User: The target is a protein-tyrosine-phosphatase from Gammaproteobacteria.

Target sequence: MRILMVCLGNICRSPSAEGVLRHKLKQAGLVDKVFVDSAGIGGWHEGDTPDKRAQKVAKNRGYDISGLGARQIQPDDFSSFDVILGMDHNNIKALKQMPQGSAVIDLFLNYAHAERTEMVDPYYGDMQDFDQMFDLLEVGCDAIIQRLKGQL

Starting binder: QDIEEFLDNIFERAKESDDFRKIFEDFLEEVKERFGFTEEEIELFRKEEDKEGVGTPRRLMRLIQFVLGYAQVKEFYEKHGMTPFSLNFQ

Backbone model:
């Protein structure tokens, strides 16, 4: 199983989602069966580490995302991944207009909870917005782990 | 220009001015040439503005991010030598 997390810039939401899910996969003994990565719709942060605010909240919660580098989504991703998860409806609109492959495209929180709820971009917010993002990511990734256990 | 710096400048302008429609129109004028948007595409973005509203700086930035996502899809096709897609964003 291969899962790609996608947001606009790949510095706040998607690398945080990658880090949280990877950590929980390790705790569940699933890292040999499930691969997770992240990418951006845009490429202007190529090579950048995640936003420092995201890194700080992650570290305080026991996640290390400081080693991740941003990248733009590529045509091969649409077939090399089984599931591509966008964080908001703008991400989904963009993903669905790109050349499609075998990957299923869904909203992160819809895939996790069967809710059509967006994950709001915290970039223009404050530390509370980043903290709330990680609350949603933790609950969402726990639900994803349960879903994956039922499939494997 | 760095797109991140451009977006940050727009966000700072939106904190100091309530004229979000003018800020959005100025943004559309700048990106129209940069990404080669047609009048039909510009009208699509204006319809999205009417649908979503621009009552706060965050809502304005969300709308601007929608336009940039659209631009990145166009560049994705060009960058990879593929046939451009149609205008039907839903």
């Amino acid at each position: 199983m291969r899962i790609l997390m996608v947001c606009l810039g790949n510095i706040c939401r998607s690398p945080s989602a990658e880090g949280v899910l990877r950590h929980k996969l390790k705790q569940a003994g699933l890292v040999d069966k499930v691969f997770v990565d992240s990418a951006g719709i845009g490429g202007w942060h190529e090579g950048d580490t995640p936003d420092k605010r995201a890194q700080k909240v992650a570290k305080n919660r026991g996640y290390d995302i400081s080693g991740l580098g941003a990248r733009q989504i590529q045509p091969d991703d649409f077939s090399s991944f089984d599931v591509i998860l966008g964080m908001d409806h703008n991400n989904i609109k963009a993903l669905k207009q790109m050349p499609q492959g075998s990957a299923v495209i869904d909203l992160f929180l819809n895939y996790a909870h069967a809710e059509r709820t967006e994950m709001v971009d915290p970039y223009y917010g404050d530390m509370q917005d980043f903290d709330q993002m990680f609350d949603l990511l933790e609950v969402g990734c726990d639900a994803i782990i349960q879903r994956l256990k039922g499939q494997l | 220009q760095d797109i991140e710096e451009f977006l940050d400048n727009i966000f700072e302008r939106a904190k100091e001015s309530d004229d979000f429609r003018k800020i959005f129109e100025d943004f559309l004028e700048e990106v129209k040439e940069r990404f080669g948007f047609t009048e039909e595409e510009i009208e699509l973005f204006r319809k999205e503005e009417d649908k979503e509203g621009v009552g706060t700086p965050r809502r304005l930035m969300r709308l601007i991010q929608f336009v940039l996502g659209y631009a990145q899809v166009k560049e994705f096709y060009e960058k990879h030598g593929m046939t451009p897609f149609s205008l039907n964003f839903q």

Reply: Every structure and binding effect discussed here is computed, not measured.

User: What happens with asparagine in place of binder Gln65 and tyrosine in place of His80?

Reply: The design comes out ahead in the prediction and becomes the parent sequence, the base for further mutations until something beats it. The shorter Asn65 still touches target Leu8 and hydrogen-bonds to Asp121, while Tyr80, like histidine, rests on target Pro75. Binder Met61 and Leu68 gain contacts, suggesting a snugger fit, though neither mutation is isolated.

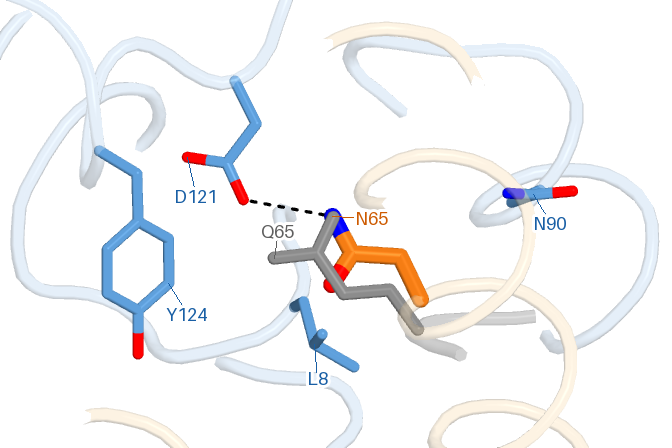
Asparagine (orange) in place of Gln65 (gray), with target Leu8 and Asp121 (blue). Only one of the repeated predictions is pictured each time, with dashes for its possible hydrogen bonds; a bond that most other predictions lack is treated as absent in the text.

User: And leucine in place of Arg58, with alanine in place of Val73?

Reply: This pair comes out behind. Leu58 keeps arginine's contact with target Val120 but loses the salt bridge to Asp129, and Ala73 no longer reaches target Gln97. Which loss matters is unclear.

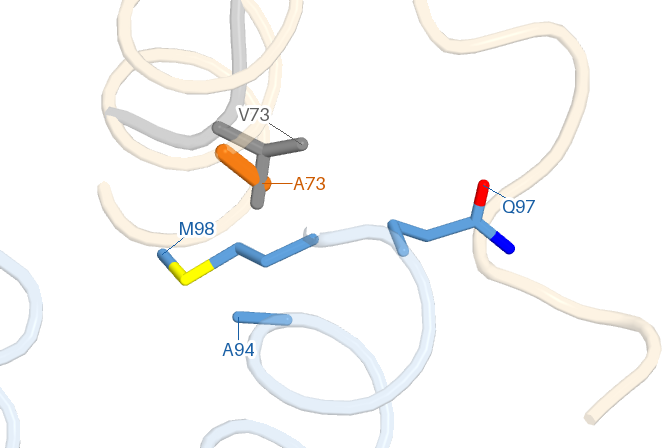
Alanine in place of Val73, beside target Ala94, Gln97 and Met98.

User: Threonine in place of Ile3 and glycine in place of Arg58?

Reply: The prediction puts it behind. Thr3 still touches target Trp44, but glycine has no side chain to meet target Val120 or Asp129. It may also loosen the binder's fourth helix.

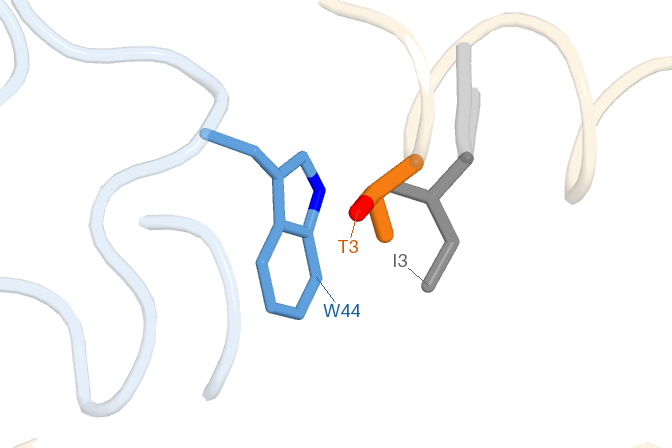
Threonine in place of Ile3, near target Trp44.

User: What about phenylalanine in place of binder Gln72 and histidine in place of Tyr80?

Reply: That comes out ahead, and both mutations enter the parent sequence. Phe72 gives up a hydrogen bond to the target's own Gln72, keeps target Ile41, Gly42 and Trp44, and adds Leu8. An aromatic ring plausibly suits this largely nonpolar patch. The restored His80 stays against target Pro75.

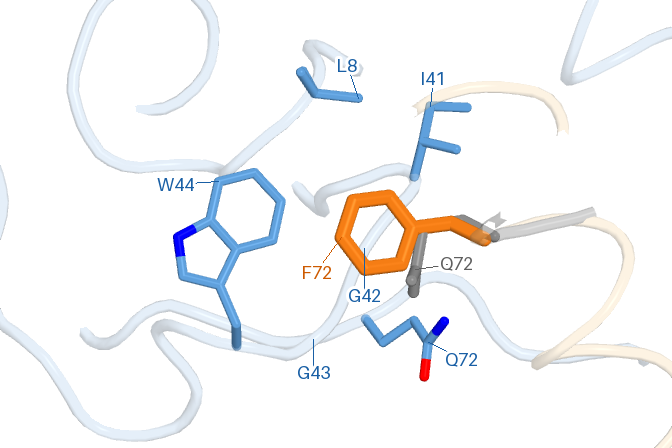
Phenylalanine in place of binder Gln72, with target Leu8, Ile41 and Trp44.

User: Phenylalanine in place of Arg62, plus leucine in place of Phe72?

Reply: It falls behind in the prediction. Position 62 loses its backbone hydrogen bond to target Asn90, and Leu72 misses target Leu8. Binder Asn65 also lets go of target Leu8 and Asp121, so the disturbance seems to spread.

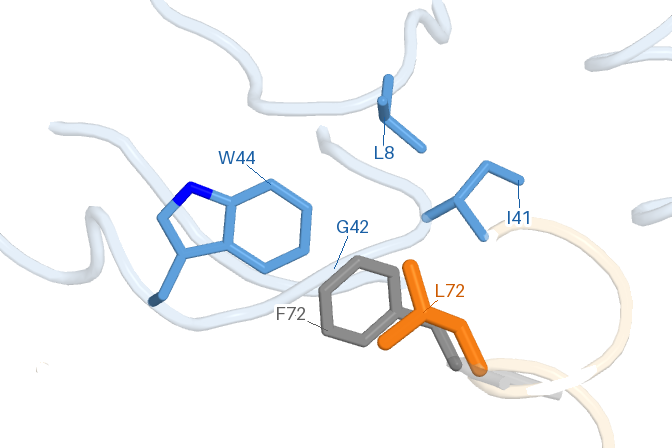
Leucine in place of Phe72, with target Leu8, Ile41 and Trp44.

User: How does leucine in place of Asn65 fare with tryptophan in place of His80?

Reply: It comes out far behind. Leucine cannot keep asparagine's hydrogen bond to target Asp121 and only grazes Leu8, suggesting this site prefers a polar group. Trp80 adds target Gln74 to its Pro75 contact, but binder Lys79 loses its hydrogen bond to target Gln72.

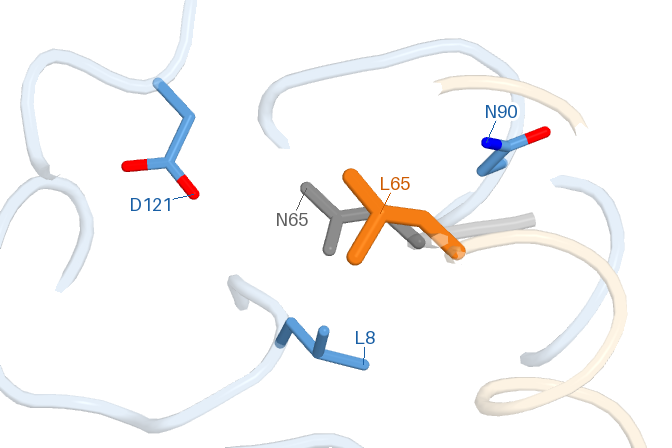
Leucine in place of Asn65, near target Leu8, Asn90 and Asp121.

User: Leucine in place of Phe11 and glutamine in place of Tyr77?

Reply: The prediction leaves this design far behind. Leu11 still meets target Tyr124. Gln77 preserves the hydrogen bond to target Gln97's backbone but loses the ring's packing against Met98 and Pro99, which may be costly. Binder Lys79 again loses its hydrogen bond.

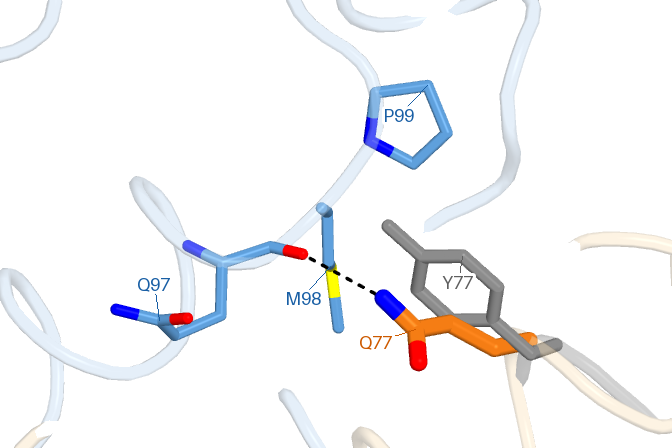
Glutamine in place of Tyr77, with target Gln97, Met98 and Pro99.

User: What of tryptophan in place of Phe66 and histidine in place of Val73?

Reply: They come out far behind. In the parent sequence, Phe66 lies against target Asn90 and Lys93, and Val73 against target Ala94, Gln97 and Met98. Larger side chains may not fit, but the binder cannot be placed reliably, so the new contacts are unknown.

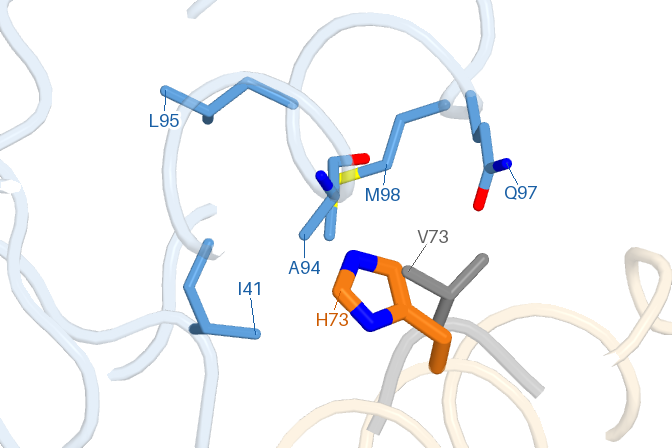
Histidine in place of Val73, with target Ala94, Gln97 and Met98.

User: Aspartate in place of Glu4, together with lysine in place of Leu7?

Reply: This design comes out ahead and becomes the parent sequence. Where Glu4 simply leans on target Trp44, Asp4 hydrogen-bonds to Trp44 and His45. Leu7 hardly reaches target Tyr124, whereas Lys7 lies against it and bonds to it through the binder's backbone. Binder Asp8 gains hydrogen bonds to that tyrosine, and binder Arg58 to target Asp121's backbone. Together, the mutations appear to anchor the first helix through a polar network.

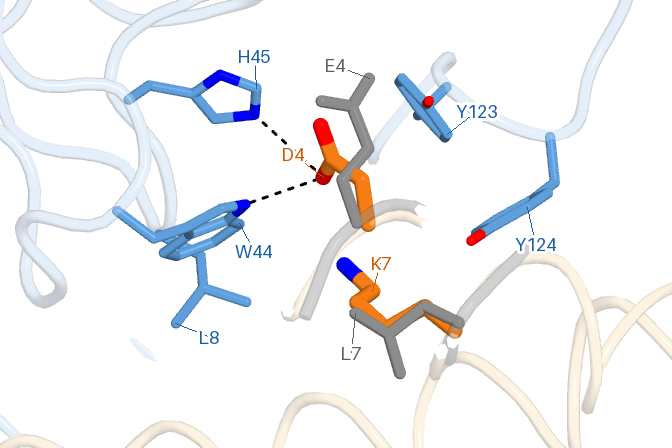
Aspartate in place of Glu4 and lysine in place of Leu7, with target Trp44, His45 and Tyr124.

User: Leucine in place of Phe72 and lysine in place of Tyr77?

Reply: These land behind the new parent sequence. Leu72 keeps phenylalanine's partners, though with less surface to offer. Lys77 retains the bond to target Gln97's backbone but, like glutamine, loses Met98 and Pro99.

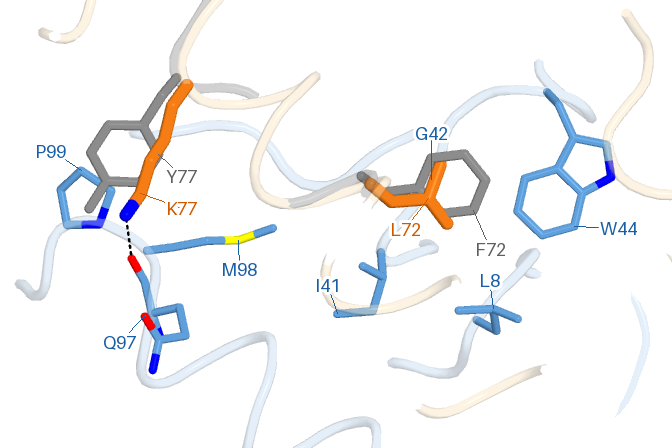
Leucine in place of Phe72 and lysine in place of Tyr77, with target Trp44, Gln97 and Met98.

User: And valine in place of Tyr77, with tyrosine in place of Phe85?

Reply: That also comes out behind. Val77 loses the hydrogen bond to target Gln97 and the contact with Met98, and Tyr85 only brushes the Gln97 that phenylalanine rests on. Tyrosine at 77 seems useful because it both packs and bonds.

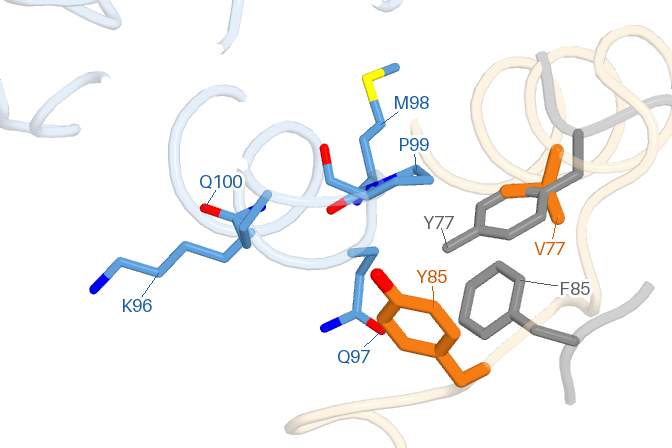
Valine in place of Tyr77 and tyrosine in place of Phe85, near target Gln97 and Pro99.

User: Valine in place of Ile64 and alanine in place of Val73?

Reply: The prediction is about level, and the parent sequence stays. Position 64 has no lasting target contact either way. Ala73 keeps target Met98 while losing Ala94 and Gln97, so a smaller residue appears tolerable here.

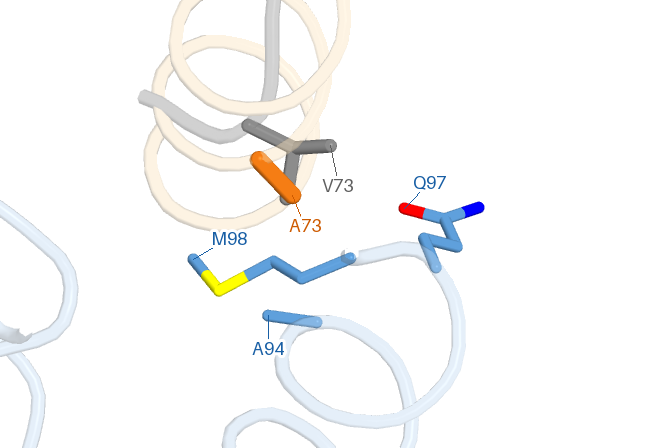
Alanine in place of Val73, with target Ala94, Gln97 and Met98.

User: What about phenylalanine in place of Asp8 and tyrosine in place of Lys79?

Reply: The pair comes out far behind. Neither ring settles against the target, so the original hydrogen bonds to target Tyr124 and Gln72 vanish. Binder Lys7 and Arg58 lose hydrogen bonds too, and new packing by binder Phe89 apparently cannot compensate.

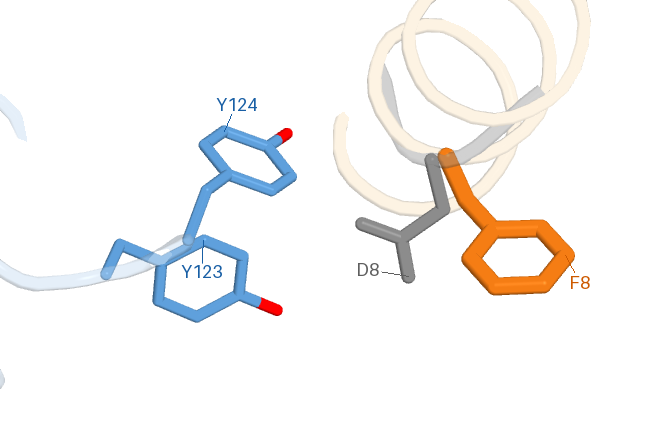
Phenylalanine in place of Asp8, with target Tyr123 and Tyr124.

User: Tyrosine in place of Gly69, plus threonine in place of Glu75?

Reply: It ends up far behind in the prediction. Tyr69 presses on target Leu8, Ile41 and Ala94, which glycine only skims, and hydrogen-bonds to Asn91. Yet binder Arg58 and Arg62 lose hydrogen bonds, and binder Phe66 leaves target Lys93, so the ring may wedge the helix away. Position 75 stays clear of the target.

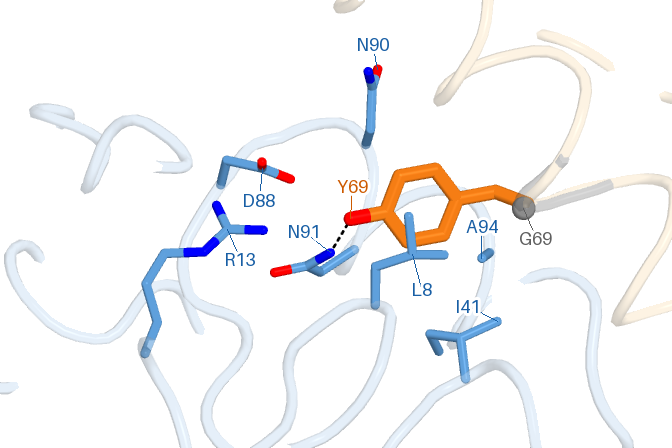
Tyrosine in place of Gly69, among target Leu8, Ile41, Asn91 and Ala94.

User: Asparagine in place of Arg58 and tyrosine in place of Phe76?

Reply: The design roughly ties, leaving the parent sequence unchanged. Asn58 loses the links to target Asp121 and Asp129, suggesting the salt bridge is dispensable, though binder Gln1's new contact with target Trp44 may compensate. Tyr76 keeps phenylalanine's partners except target Pro99.

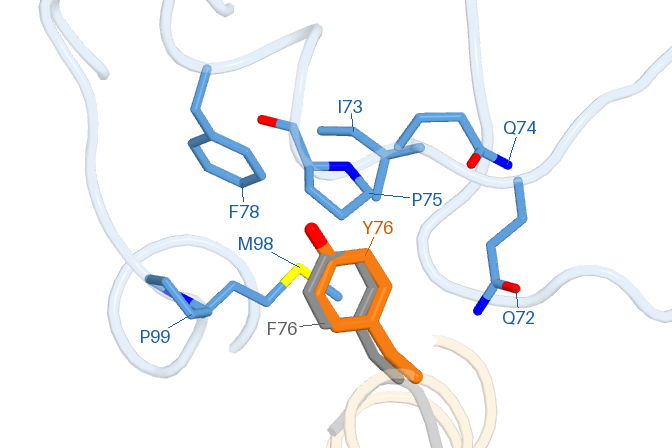
Tyrosine in place of Phe76, with target Ile73, Pro75, Met98 and Pro99.

User: How about alanine in place of Asp4 and aspartate in place of Asn88?

Reply: This one comes out behind. Alanine cannot keep aspartate's hydrogen bonds to target Trp44 and His45, and binder Lys7 and Asp8 lose theirs to target Tyr124, with Asp8 switching to target Tyr123. A new bond from Asp88's backbone to target Gln97 seems insufficient to offset that.

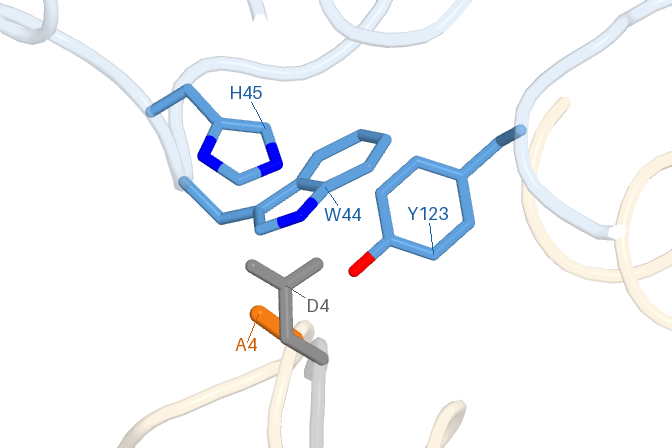
Alanine in place of Asp4, near target Trp44, His45 and Tyr123.

User: Tyrosine in place of Asp8 and glutamate in place of Arg58?

Reply: The prediction puts it far behind, with a placement too uncertain to read contacts from. Plausibly, tyrosine disrupts Asp8's bonds to target Tyr124, while glutamate repels target Asp129, arginine's former partner.

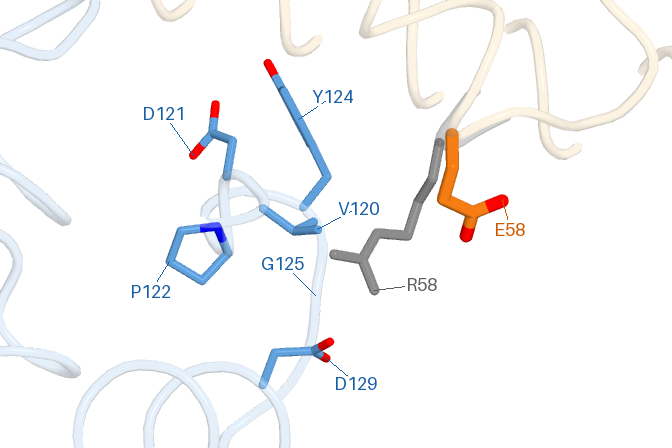
Glutamate in place of Arg58, overlaid on the parent sequence's pose, with target Asp121, Tyr124 and Asp129.

User: Which design is best overall?

Reply: The one carrying Asp4, Lys7, Asn65 and Phe72, with His80 restored. It comes out far ahead of the start, with a confidently predicted interface.

Final binder: QDIDEFKDNIFERAKESDDFRKIFEDFLEEVKERFGFTEEEIELFRKEEDKEGVGTPRRLMRLINFVLGYAFVKEFYEKHGMTPFSLNFQ

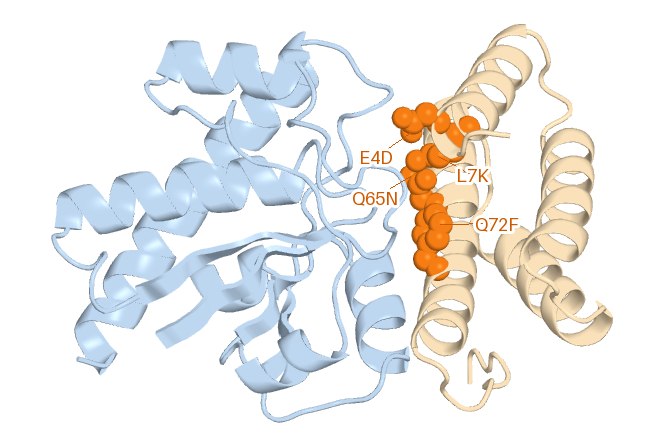
The final complex, with the target pale blue, the binder pale orange and side chains differing from the start as orange spheres.

User: What does this target want from a binder?

Reply: Mutations come in pairs, so individual roles are inferred. On the binder's fourth helix, the predictions favor aromatic rings: Phe72 against target Leu8, Ile41 and Trp44; phenylalanine or tyrosine at 76 against target Pro75 and Met98; and Tyr77, which covers target Met98 and Pro99 while bonding to Gln97's backbone.

They also favor polar partners: binder Asp4 for target Trp44 and His45, Lys7 and Asp8 for target Tyr124, Asn65 for target Asp121, and Lys79 for target Gln72.

Small residues appear to suit the tight spots, with glycine at binder position 69 and valine or perhaps alanine at 73. The predictions disfavor bulk there, aromatic rings at 8, nonpolar replacements at 4 or 65, and probably negative charge at 58.